Interviewer: What chemical problem does this site pose?

Designer: The target is a DUF7660 domain-containing protein from a Chitinophagaceae bacterium. The site, mostly helical, mixes tyrosines and aliphatic side chains with acidic ones, so a binder has to cover greasy surface while accommodating the charges beside it.

Interviewer: The target sequence is MQFPDTNNINSRESFIEFIELLHADLNQNKEKWENSTLETFLETLAQYAKDIQGYYDYSTPGINADTPSWKVFADMLIGASVYE

The starting antibody Fv is VH: EVQLQESGPSLVKPSQTLSLTCSVTGDSRARNFLSWIRKFPGNKLEYMGYIDLFDDTFYHPSLKSRISITRDTSKNQHYLQLSSVTTEDTATYYCANLIHGYWGEGTLVTVSA VL: DIVLTQSPATLSVTPGDSVSLSCRASQSVSYLFHWYQQKSHESPRLLIKYTSELESGIPSRFSGSGSGTDFTLSINSVETEDFGMYFCQQNYSNLVTFGGGTKLEIK

This is the structural model for those sequences.
């Protein structure tokens, strides 16, 4: 499943829609999730949150992960599903 | 410990497709983001592009019509394909994770008739 | 493309000397600026990231400074293992570019 452009996740309402899509993706594509259990997902969420600034720096320069936003939170959650 | 190792043919004829493999061993963080860089004769470095943990790619604009970067995470391998090569594509090719500073040893590819 | 111009092309020094290597960007690159060392027959080695952050395992005799378009790599008291090529890199734009290199060689 392809996720929406997280630049469009800018409100509580759009974030709720995003979480619903993320949940549906887990149900439909569980074998593609590297981190499909609560334990592995939370562990990896912390690790990806630590590393995410490096990814922004090469893919979308100008995003500062220390500035909290619905976009940054969504990006961390998506990455946690596949980050190793 | 992360190791990146490029492999593939060292000689390719003009108009053919150059195909390289980068094998990743050790810490899997390197396979989450991998770039290809080439060094021309005369020590000029050119960034070719990347593939990230979502399989999203970026390609150098001058190469975009000829380049493909893919990966197979089950094999810990990344692939570079560059089609329609000319002698100007002769270079040492590196795979690298620039976020964490890991580089392969590089492999020299010569394009010659 | 953001062009990185390194100077000098070659710097000949005696071990124990302190040196500075320059890299100038054709436009501002903020702090997304990095330095590499490459010795003969070796892969590039990251030295300094984000202008001034020393990479883990790199000797403290290396330091980086600069802003905007002008960046400097400094080596305090050069040691024999420091001879080789030095490259700068920026990733402020989507297209990563590298400098042409400075060769640090023994006098």
């Amino acid at each position: 499943m392809q996720f929406p452009d997280t630049n469009n996740i800018n409100s509580r309402e759009s974030f709720i829609e995003f979480i619903e899509l993320l949940h549906a993706d887990l149900n439909q594509n569980k074998e593609k999730w590297e981190n499909s259990t609560l334990e592995t997902f939370l562990e990896t969420l912390a690790q990806y949150a630590k590393d995410i600034q490096g990814y922004y720096d090469y893919s979308t320069p100008g995003i500062n992960a220390d500035t909290p936003s619905w976009k940054v939170f969504a990006d961390m959650l998506i990455g946690a599903s596949v980050y190793e | 410990e992360v190791q990146l190792q490029e492999s593939g043919p060292s000689l390719v004829k003009p108009s053919q497709t150059l195909s390289l493999t980068c094998s990743v061993t050790g810490d899997s963080r390197a396979r989450n983001f991998l770039s290809w860089i080439r060094k021309f004769p005369g020590n000029k470095l050119e960034y070719m592009g990347y593939i990230d943990l979502f399989d999203d790619t970026f390609y150098h604009p001058s190469l975009k019509s000829r380049i493909s970067i893919t990966r197979d995470t089950s094999k810990n391998q990344h692939y570079l394909q560059l089609s329609s090569v000319t002698t100007e594509d002769t270079a040492t090719y590196y795979c690298a994770n620039l976020i964490h500073g890991y580089w392969g040893e590089g492999t020299l590819v010569t394009v010659s008739a | 493309d953001i062009v990185l111009t390194q100077s000098p092309a070659t710097l000949s020094v005696t071990p124990g000397d302190s040196v500075s290597l320059s890299c100038r960007a054709s436009q501002s690159v903020s702090y997304l600026f990095h330095w590499y060392q490459q010795k003969s027959h070796e892969s590039p080695r990251l030295l300094i990231k984000y202008t001034s952050e020393l990479e883990s395992g790199i000797p403290s005799r290396f330091s980086g400074s600069g802003s905007g378009t002008d960046f400097t790599l400094s080596i305090n008291s050069v040691e024999t293992e420091d001879f080789g090529m030095y490259f700068c890199q920026q990733n402020y734009s989507n297209l990563v570019t590298f400098g042409g290199g400075t060769k640090l060689e023994i006098k």

HC and LC mark the binder's heavy and light chains, each numbered sequentially rather than by an antibody scheme. What kind of evidence is there?

Designer: Every structure and binding change here is a computational prediction, not an observation.

Interviewer: A basic question first: what does HC F54D do to affinity for the target?

Designer: It reduces predicted affinity. In CDR-H2, F54 lies against target I78, G79 and V82, while aspartate only grazes I78. HC R29 and LC Y31 pick up contacts, but a charge seems a poor match for this nonpolar patch. The starting design remains the running best.

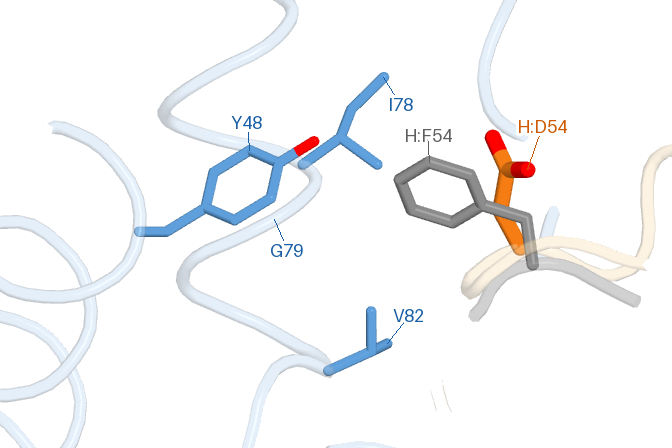
HC F54D near target I78, G79 and V82, with the old side chain gray, the new one orange and target residues blue. Dashes in these pictures mark polar contacts in a single prediction; the text goes by what most predictions agree on, which may be fewer bonds.

Interviewer: Does LC N94W retain, exceed or fall short of the binding of the running best?

Designer: It roughly retains it, in the model. This CDR-L3 asparagine just brushes target S59 and P61, and tryptophan finds no lasting contact, while HC Y50 loses touch with S59. The extra bulk seems to go unused, and the edit is dropped.

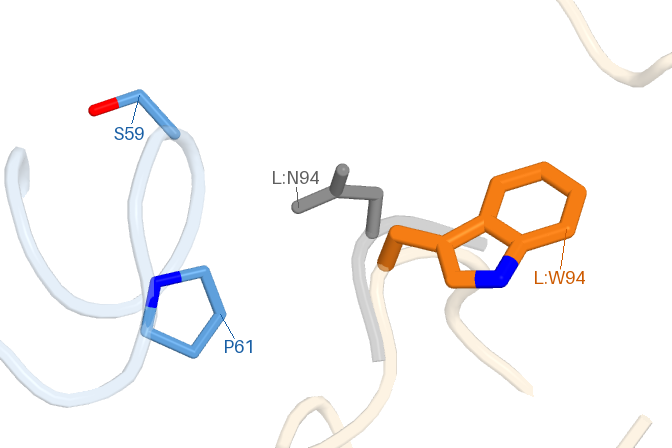
LC N94W beside target S59 and P61.

Interviewer: Is the effect of HC F33Y + LC S93G positive, negative or null?

Designer: Essentially null, as computed. Either ring at HC 33, in CDR-H1, rests on target Y55 and Y58, and the hydroxyl adds no new contact. In CDR-L3, glycine gives up serine's faint touch on target P61. Neither edit is kept.

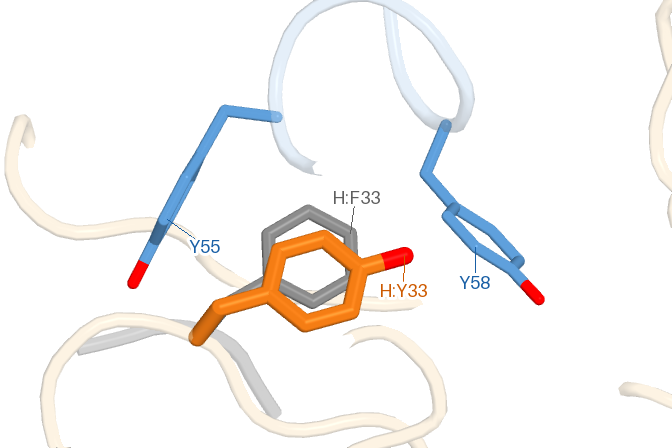
HC F33Y with target Y55 and Y58.

Interviewer: Is LC Y50F harmful or helpful?

Designer: Harmful, according to the prediction. This CDR-L2 tyrosine hydrogen-bonds to target D57, and phenylalanine lacks the hydroxyl. Losing a polar group beside the carboxylate may be the cost, but the variant's pose is too uncertain to say. Tyrosine stays.

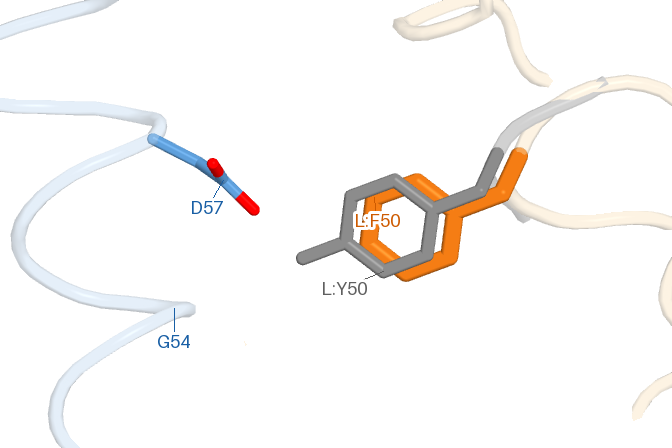
LC Y50F near target G54 and D57.

Interviewer: Does LC N91Y leave binding unchanged?

Designer: No, predicted binding drops sharply. N91, in CDR-L3, hydrogen-bonds to the backbone of target D57 and sits against Y58. The tyrosine variant cannot be placed reliably, so it is only an inference that the ring is too big to replace the compact amide. The edit is discarded.

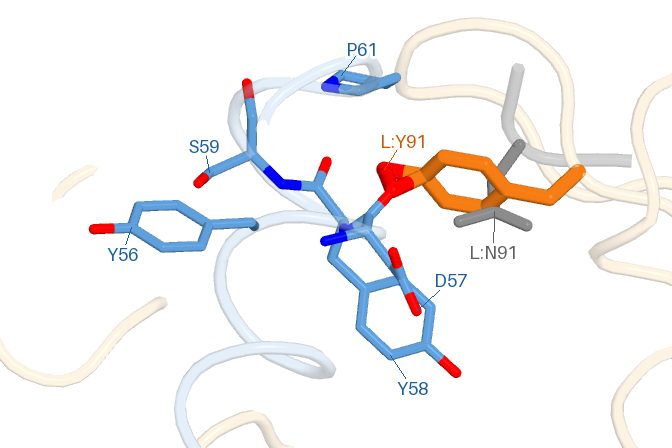
LC N91Y among target Y56, D57, Y58 and S59.

Interviewer: What does LC Y50H do to affinity?

Designer: It leaves modelled affinity about where it is. Histidine only skims target D57, and HC S28 slips off E84. So tyrosine's hydrogen bond is not indispensable; perhaps a polar ring suits the acid's surroundings where phenylalanine does not. The running best is unchanged.

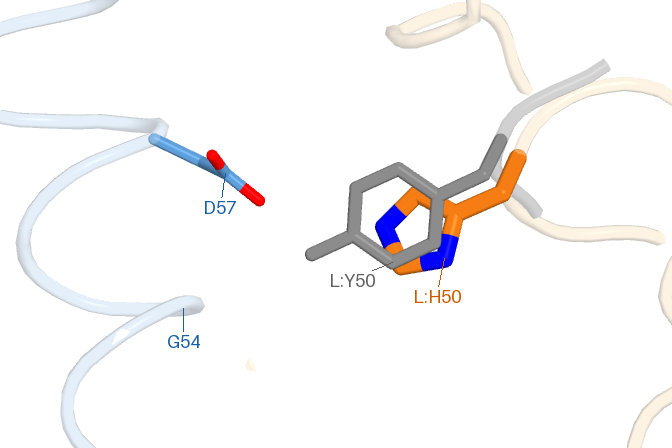
LC Y50H near target G54 and D57.

Interviewer: Does HC S28L match, exceed or fall short of the running best?

Designer: It about matches it in predicted binding. Serine and leucine at this CDR-H1 position both touch target E84, though with leucine HC R31 no longer packs against that residue. A greasy side chain presumably has little to offer a glutamate, and serine stays.

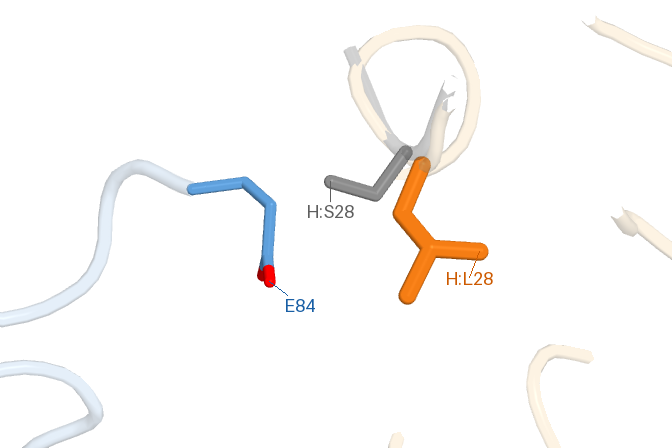
HC S28L beside target E84.

Interviewer: Is the effect of LC N91D positive, negative or null?

Designer: Negative, by the model. Aspartate still lies against target Y58 and even hydrogen-bonds to it, but the bond to the D57 backbone is gone and two negative charges now sit close together. Some HC contacts shift too. Repulsion and the missing amide donor are the likely costs, so asparagine stays.

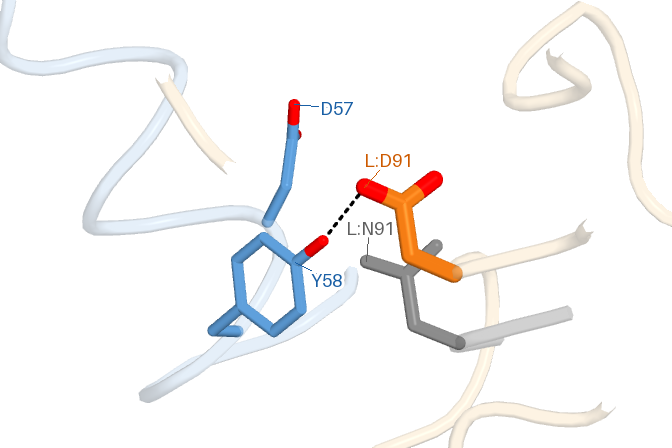
LC N91D with target D57 and Y58.

Interviewer: Is LC Y92G harmful or helpful?

Designer: Helpful, apparently: predicted binding improves. Tyrosine and glycine alike make only glancing contact with target P61, so the contacts don't explain it. Glycine might let CDR-L3 settle more easily, but that is a guess. This becomes the running best.

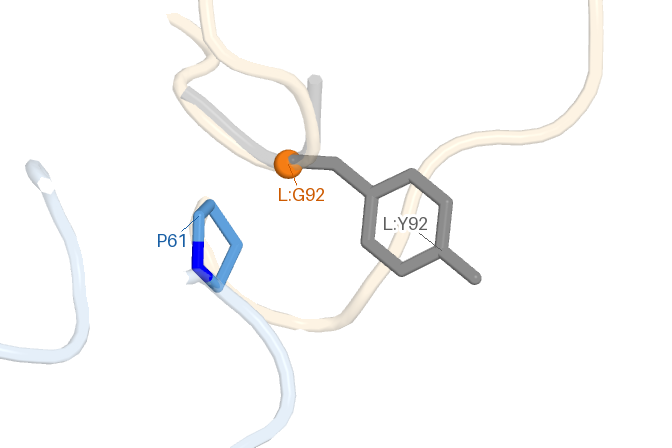
LC Y92G near target P61.

Interviewer: Does HC L53F + HC H100F leave binding unchanged?

Designer: No, computed binding goes up. In CDR-H2, F53 keeps leucine's contacts with target Y48, Y55, V82 and Y83 and adds G79, which HC F54 gives up. In CDR-H3, H100 only grazes target D51 and Y83, whereas F100 rests against D51. HC R29 also gains a salt bridge to D51. This step cannot divide the credit, and both edits carry forward.

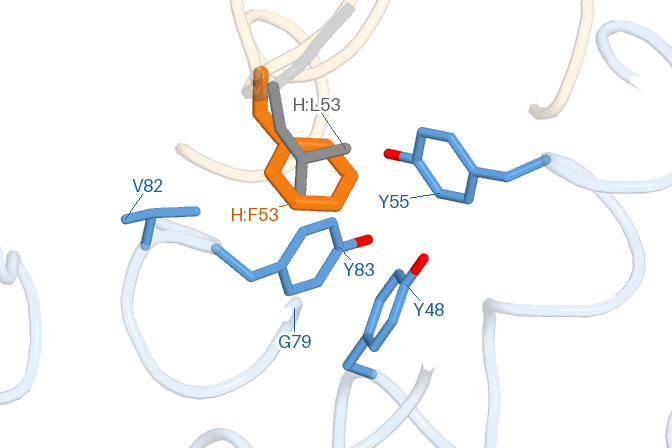
HC L53F among target Y48, Y55, G79, V82 and Y83.

Interviewer: What does HC F54L do to affinity?

Designer: It raises predicted affinity. Phenylalanine here now contacts target I78 and V82; leucine keeps I78 and trades V82 for F3. Unlike aspartate it preserves the nonpolar character, and its branched shape may fit better beside HC F53. It joins the running best.

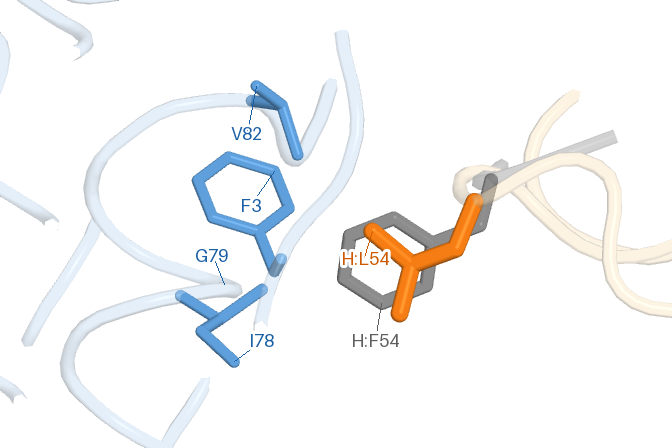
HC F54L near target F3, I78, G79 and V82.

Interviewer: Does HC F53L retain, exceed or fall short of the running best's binding?

Designer: It falls short in the prediction. Leucine still meets target Y48, Y55, V82 and Y83 but misses G79, and HC N32 loses a hydrogen bond to the E84 backbone. This reversal isolates position 53: at least beside HC L54, the ring earns its place, probably by filling the patch more completely. F53 stays.

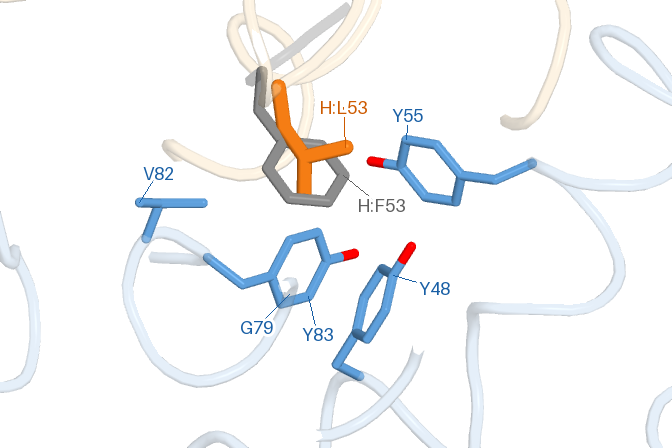
HC F53L among target Y48, Y55, G79, V82 and Y83.

Interviewer: Is the effect of HC F33I positive, negative or null?

Designer: Close to null, as modelled. Isoleucine covers target Y55 and Y58 as phenylalanine does. Around it, hydrogen bonds to target Y55 and Y83 appear, while the one to the E84 backbone and some CDR-H3 packing disappear. Hydrophobic cover seems sufficient here, with or without a ring. The edit is not kept.

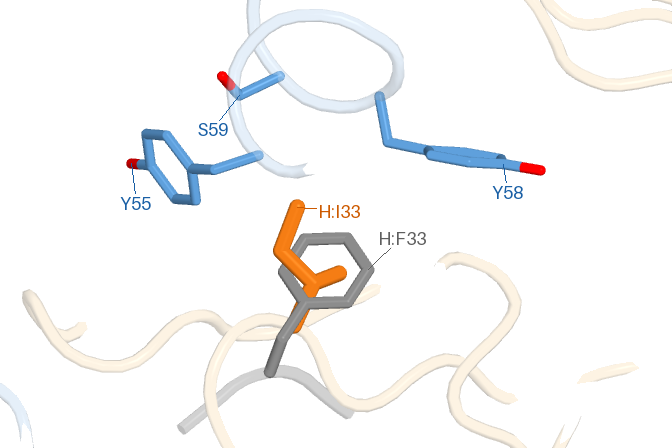
HC F33I with target Y55 and Y58.

Interviewer: Is HC F100W harmful or helpful?

Designer: Neither, the model suggests. Both rings lie against target D51, and the larger one finds no further partner. HC S28 touches E84 and the HC L98 backbone hydrogen-bonds to Y58, without a clear benefit. Phenylalanine stays.

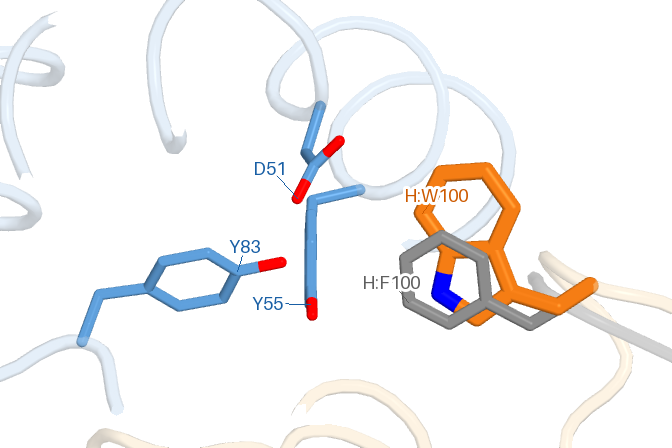
HC F100W near target D51, Y55 and Y83.

Interviewer: Does HC F53S leave binding unchanged?

Designer: No, expected binding goes down. Of the whole patch under phenylalanine, serine keeps only a faint contact with target V82. HC S28, N32 and L54 gain contacts, which apparently cannot make up for it. As with leucine, a smaller side chain seems to leave the patch underfilled, so F53 remains.

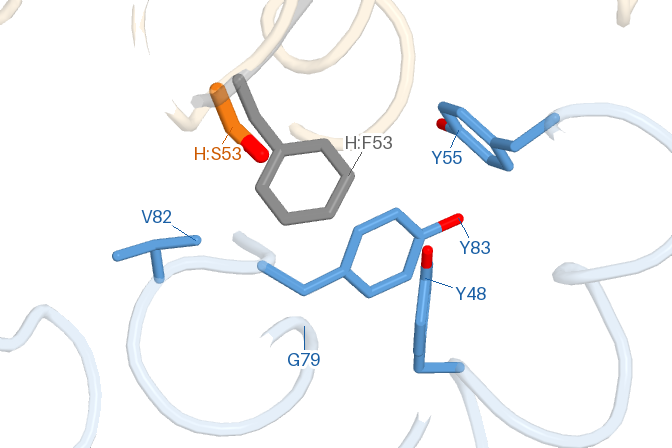
HC F53S among target Y48, Y55, G79, V82 and Y83.

Interviewer: What does HC Y50I do to affinity?

Designer: It lowers predicted affinity. This CDR-H2 tyrosine reaches target S59, while the shorter isoleucine holds no contact with the target. Yet that contact also vanishes with LC N94W at no clear cost, so the ring may additionally support the neighboring loops. Tyrosine is kept.

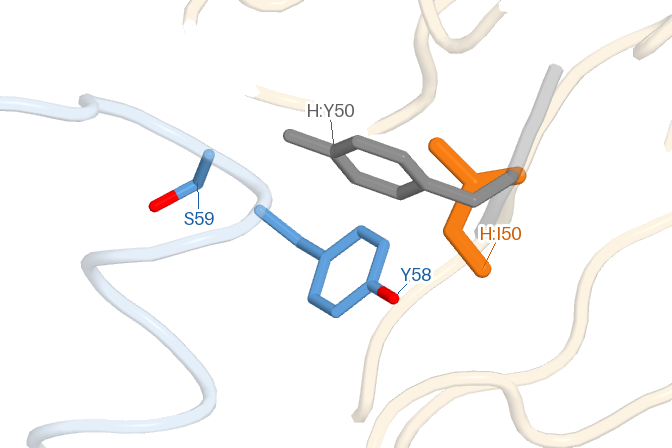
HC Y50I near target Y58 and S59.

Interviewer: Does HC I99F retain, exceed or fall short of the running best's binding?

Designer: It falls far short, by the prediction. I99, in CDR-H3, nestles against target G54, Y55 and Y58. Phenylalanine keeps G54 but leaves both tyrosines for D51, which HC F100 loses. The hydrogen bonds from LC Q89 to Y58 and from LC N91 to the D57 backbone also break. Despite new contacts from HC L98 and T73, the ring appears to disrupt the center of the interface. Isoleucine stays.

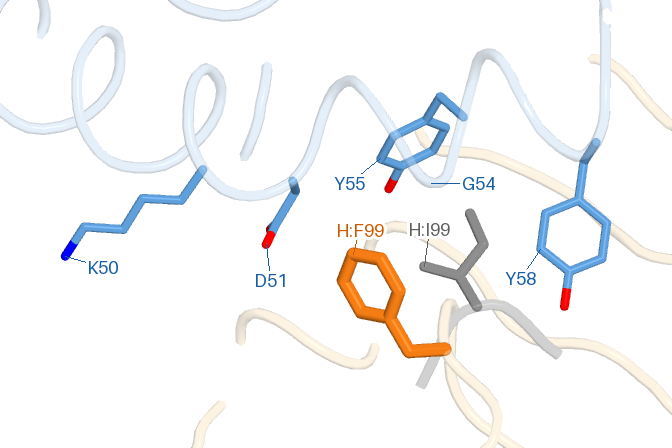
HC I99F among target D51, G54, Y55 and Y58.

Interviewer: Is the effect of LC L32I positive, negative or null?

Designer: About null, as computed. Both isomers at this CDR-L1 position rest against target D57, and LC Y50 adds some packing there. The branching seems to matter little, and leucine remains.

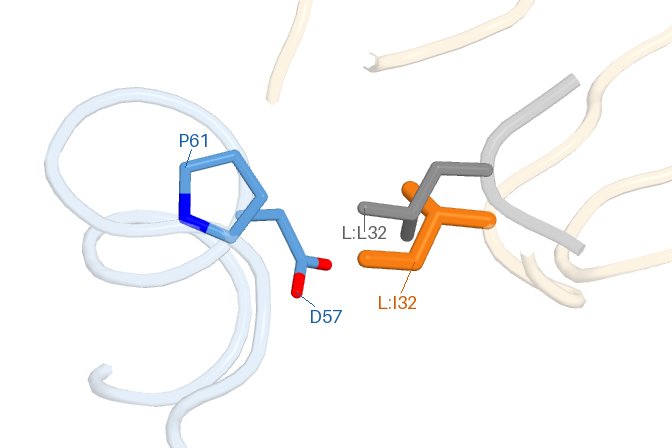
LC L32I near target D57 and P61.

Interviewer: Which design is best overall?

Designer: The one carrying LC Y92G + HC L53F + HC H100F + HC F54L. It is predicted to bind far better than the start, with a confidently modelled interface. Its sequence is VH: EVQLQESGPSLVKPSQTLSLTCSVTGDSRARNFLSWIRKFPGNKLEYMGYIDFLDDTFYHPSLKSRISITRDTSKNQHYLQLSSVTTEDTATYYCANLIFGYWGEGTLVTVSA VL: DIVLTQSPATLSVTPGDSVSLSCRASQSVSYLFHWYQQKSHESPRLLIKYTSELESGIPSRFSGSGSGTDFTLSINSVETEDFGMYFCQQNGSNLVTFGGGTKLEIK

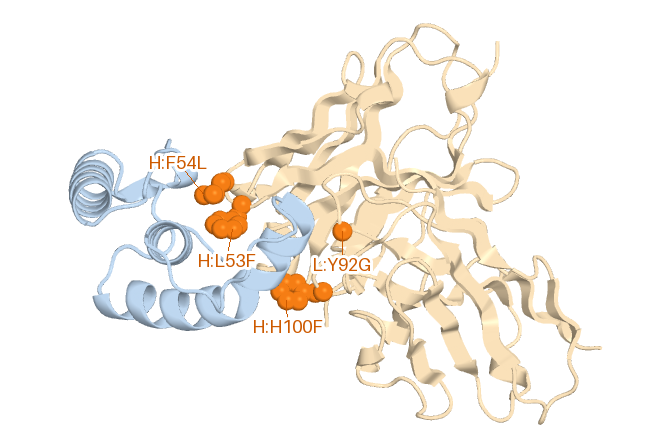
The whole final complex, with the target pale blue, the binder pale orange and side chains that differ from the start as orange spheres.

Interviewer: So what does this target want from a binder?

Designer: The predictions favor close nonpolar packing around target Y55 and Y58, with isoleucine at HC 99 and a hydrophobic side chain at HC 33, alongside HC L98 and LC V96. They favor phenylalanine at HC 53 for the patch formed by target Y48, Y55, G79, V82 and Y83, and leucine at HC 54 against target F3 and I78.

Around target D57 and Y58 they favor neutral polar partners: asparagine at LC 91, the untested glutamine at LC 89, and tyrosine or histidine at LC 50. Tyrosine suits HC 50, and glycine suits LC 92 for unclear reasons. Target D51 accepts an aromatic ring at HC 100 and a salt bridge from HC R29, though neither is shown to help alone.

They disfavor acids at HC 54 or LC 91, bulky rings at HC 99 or LC 91, smaller side chains at HC 53 or HC 50, and phenylalanine at LC 50. Extra bulk at the edges, at HC 28 or LC 94, brings no predicted gain.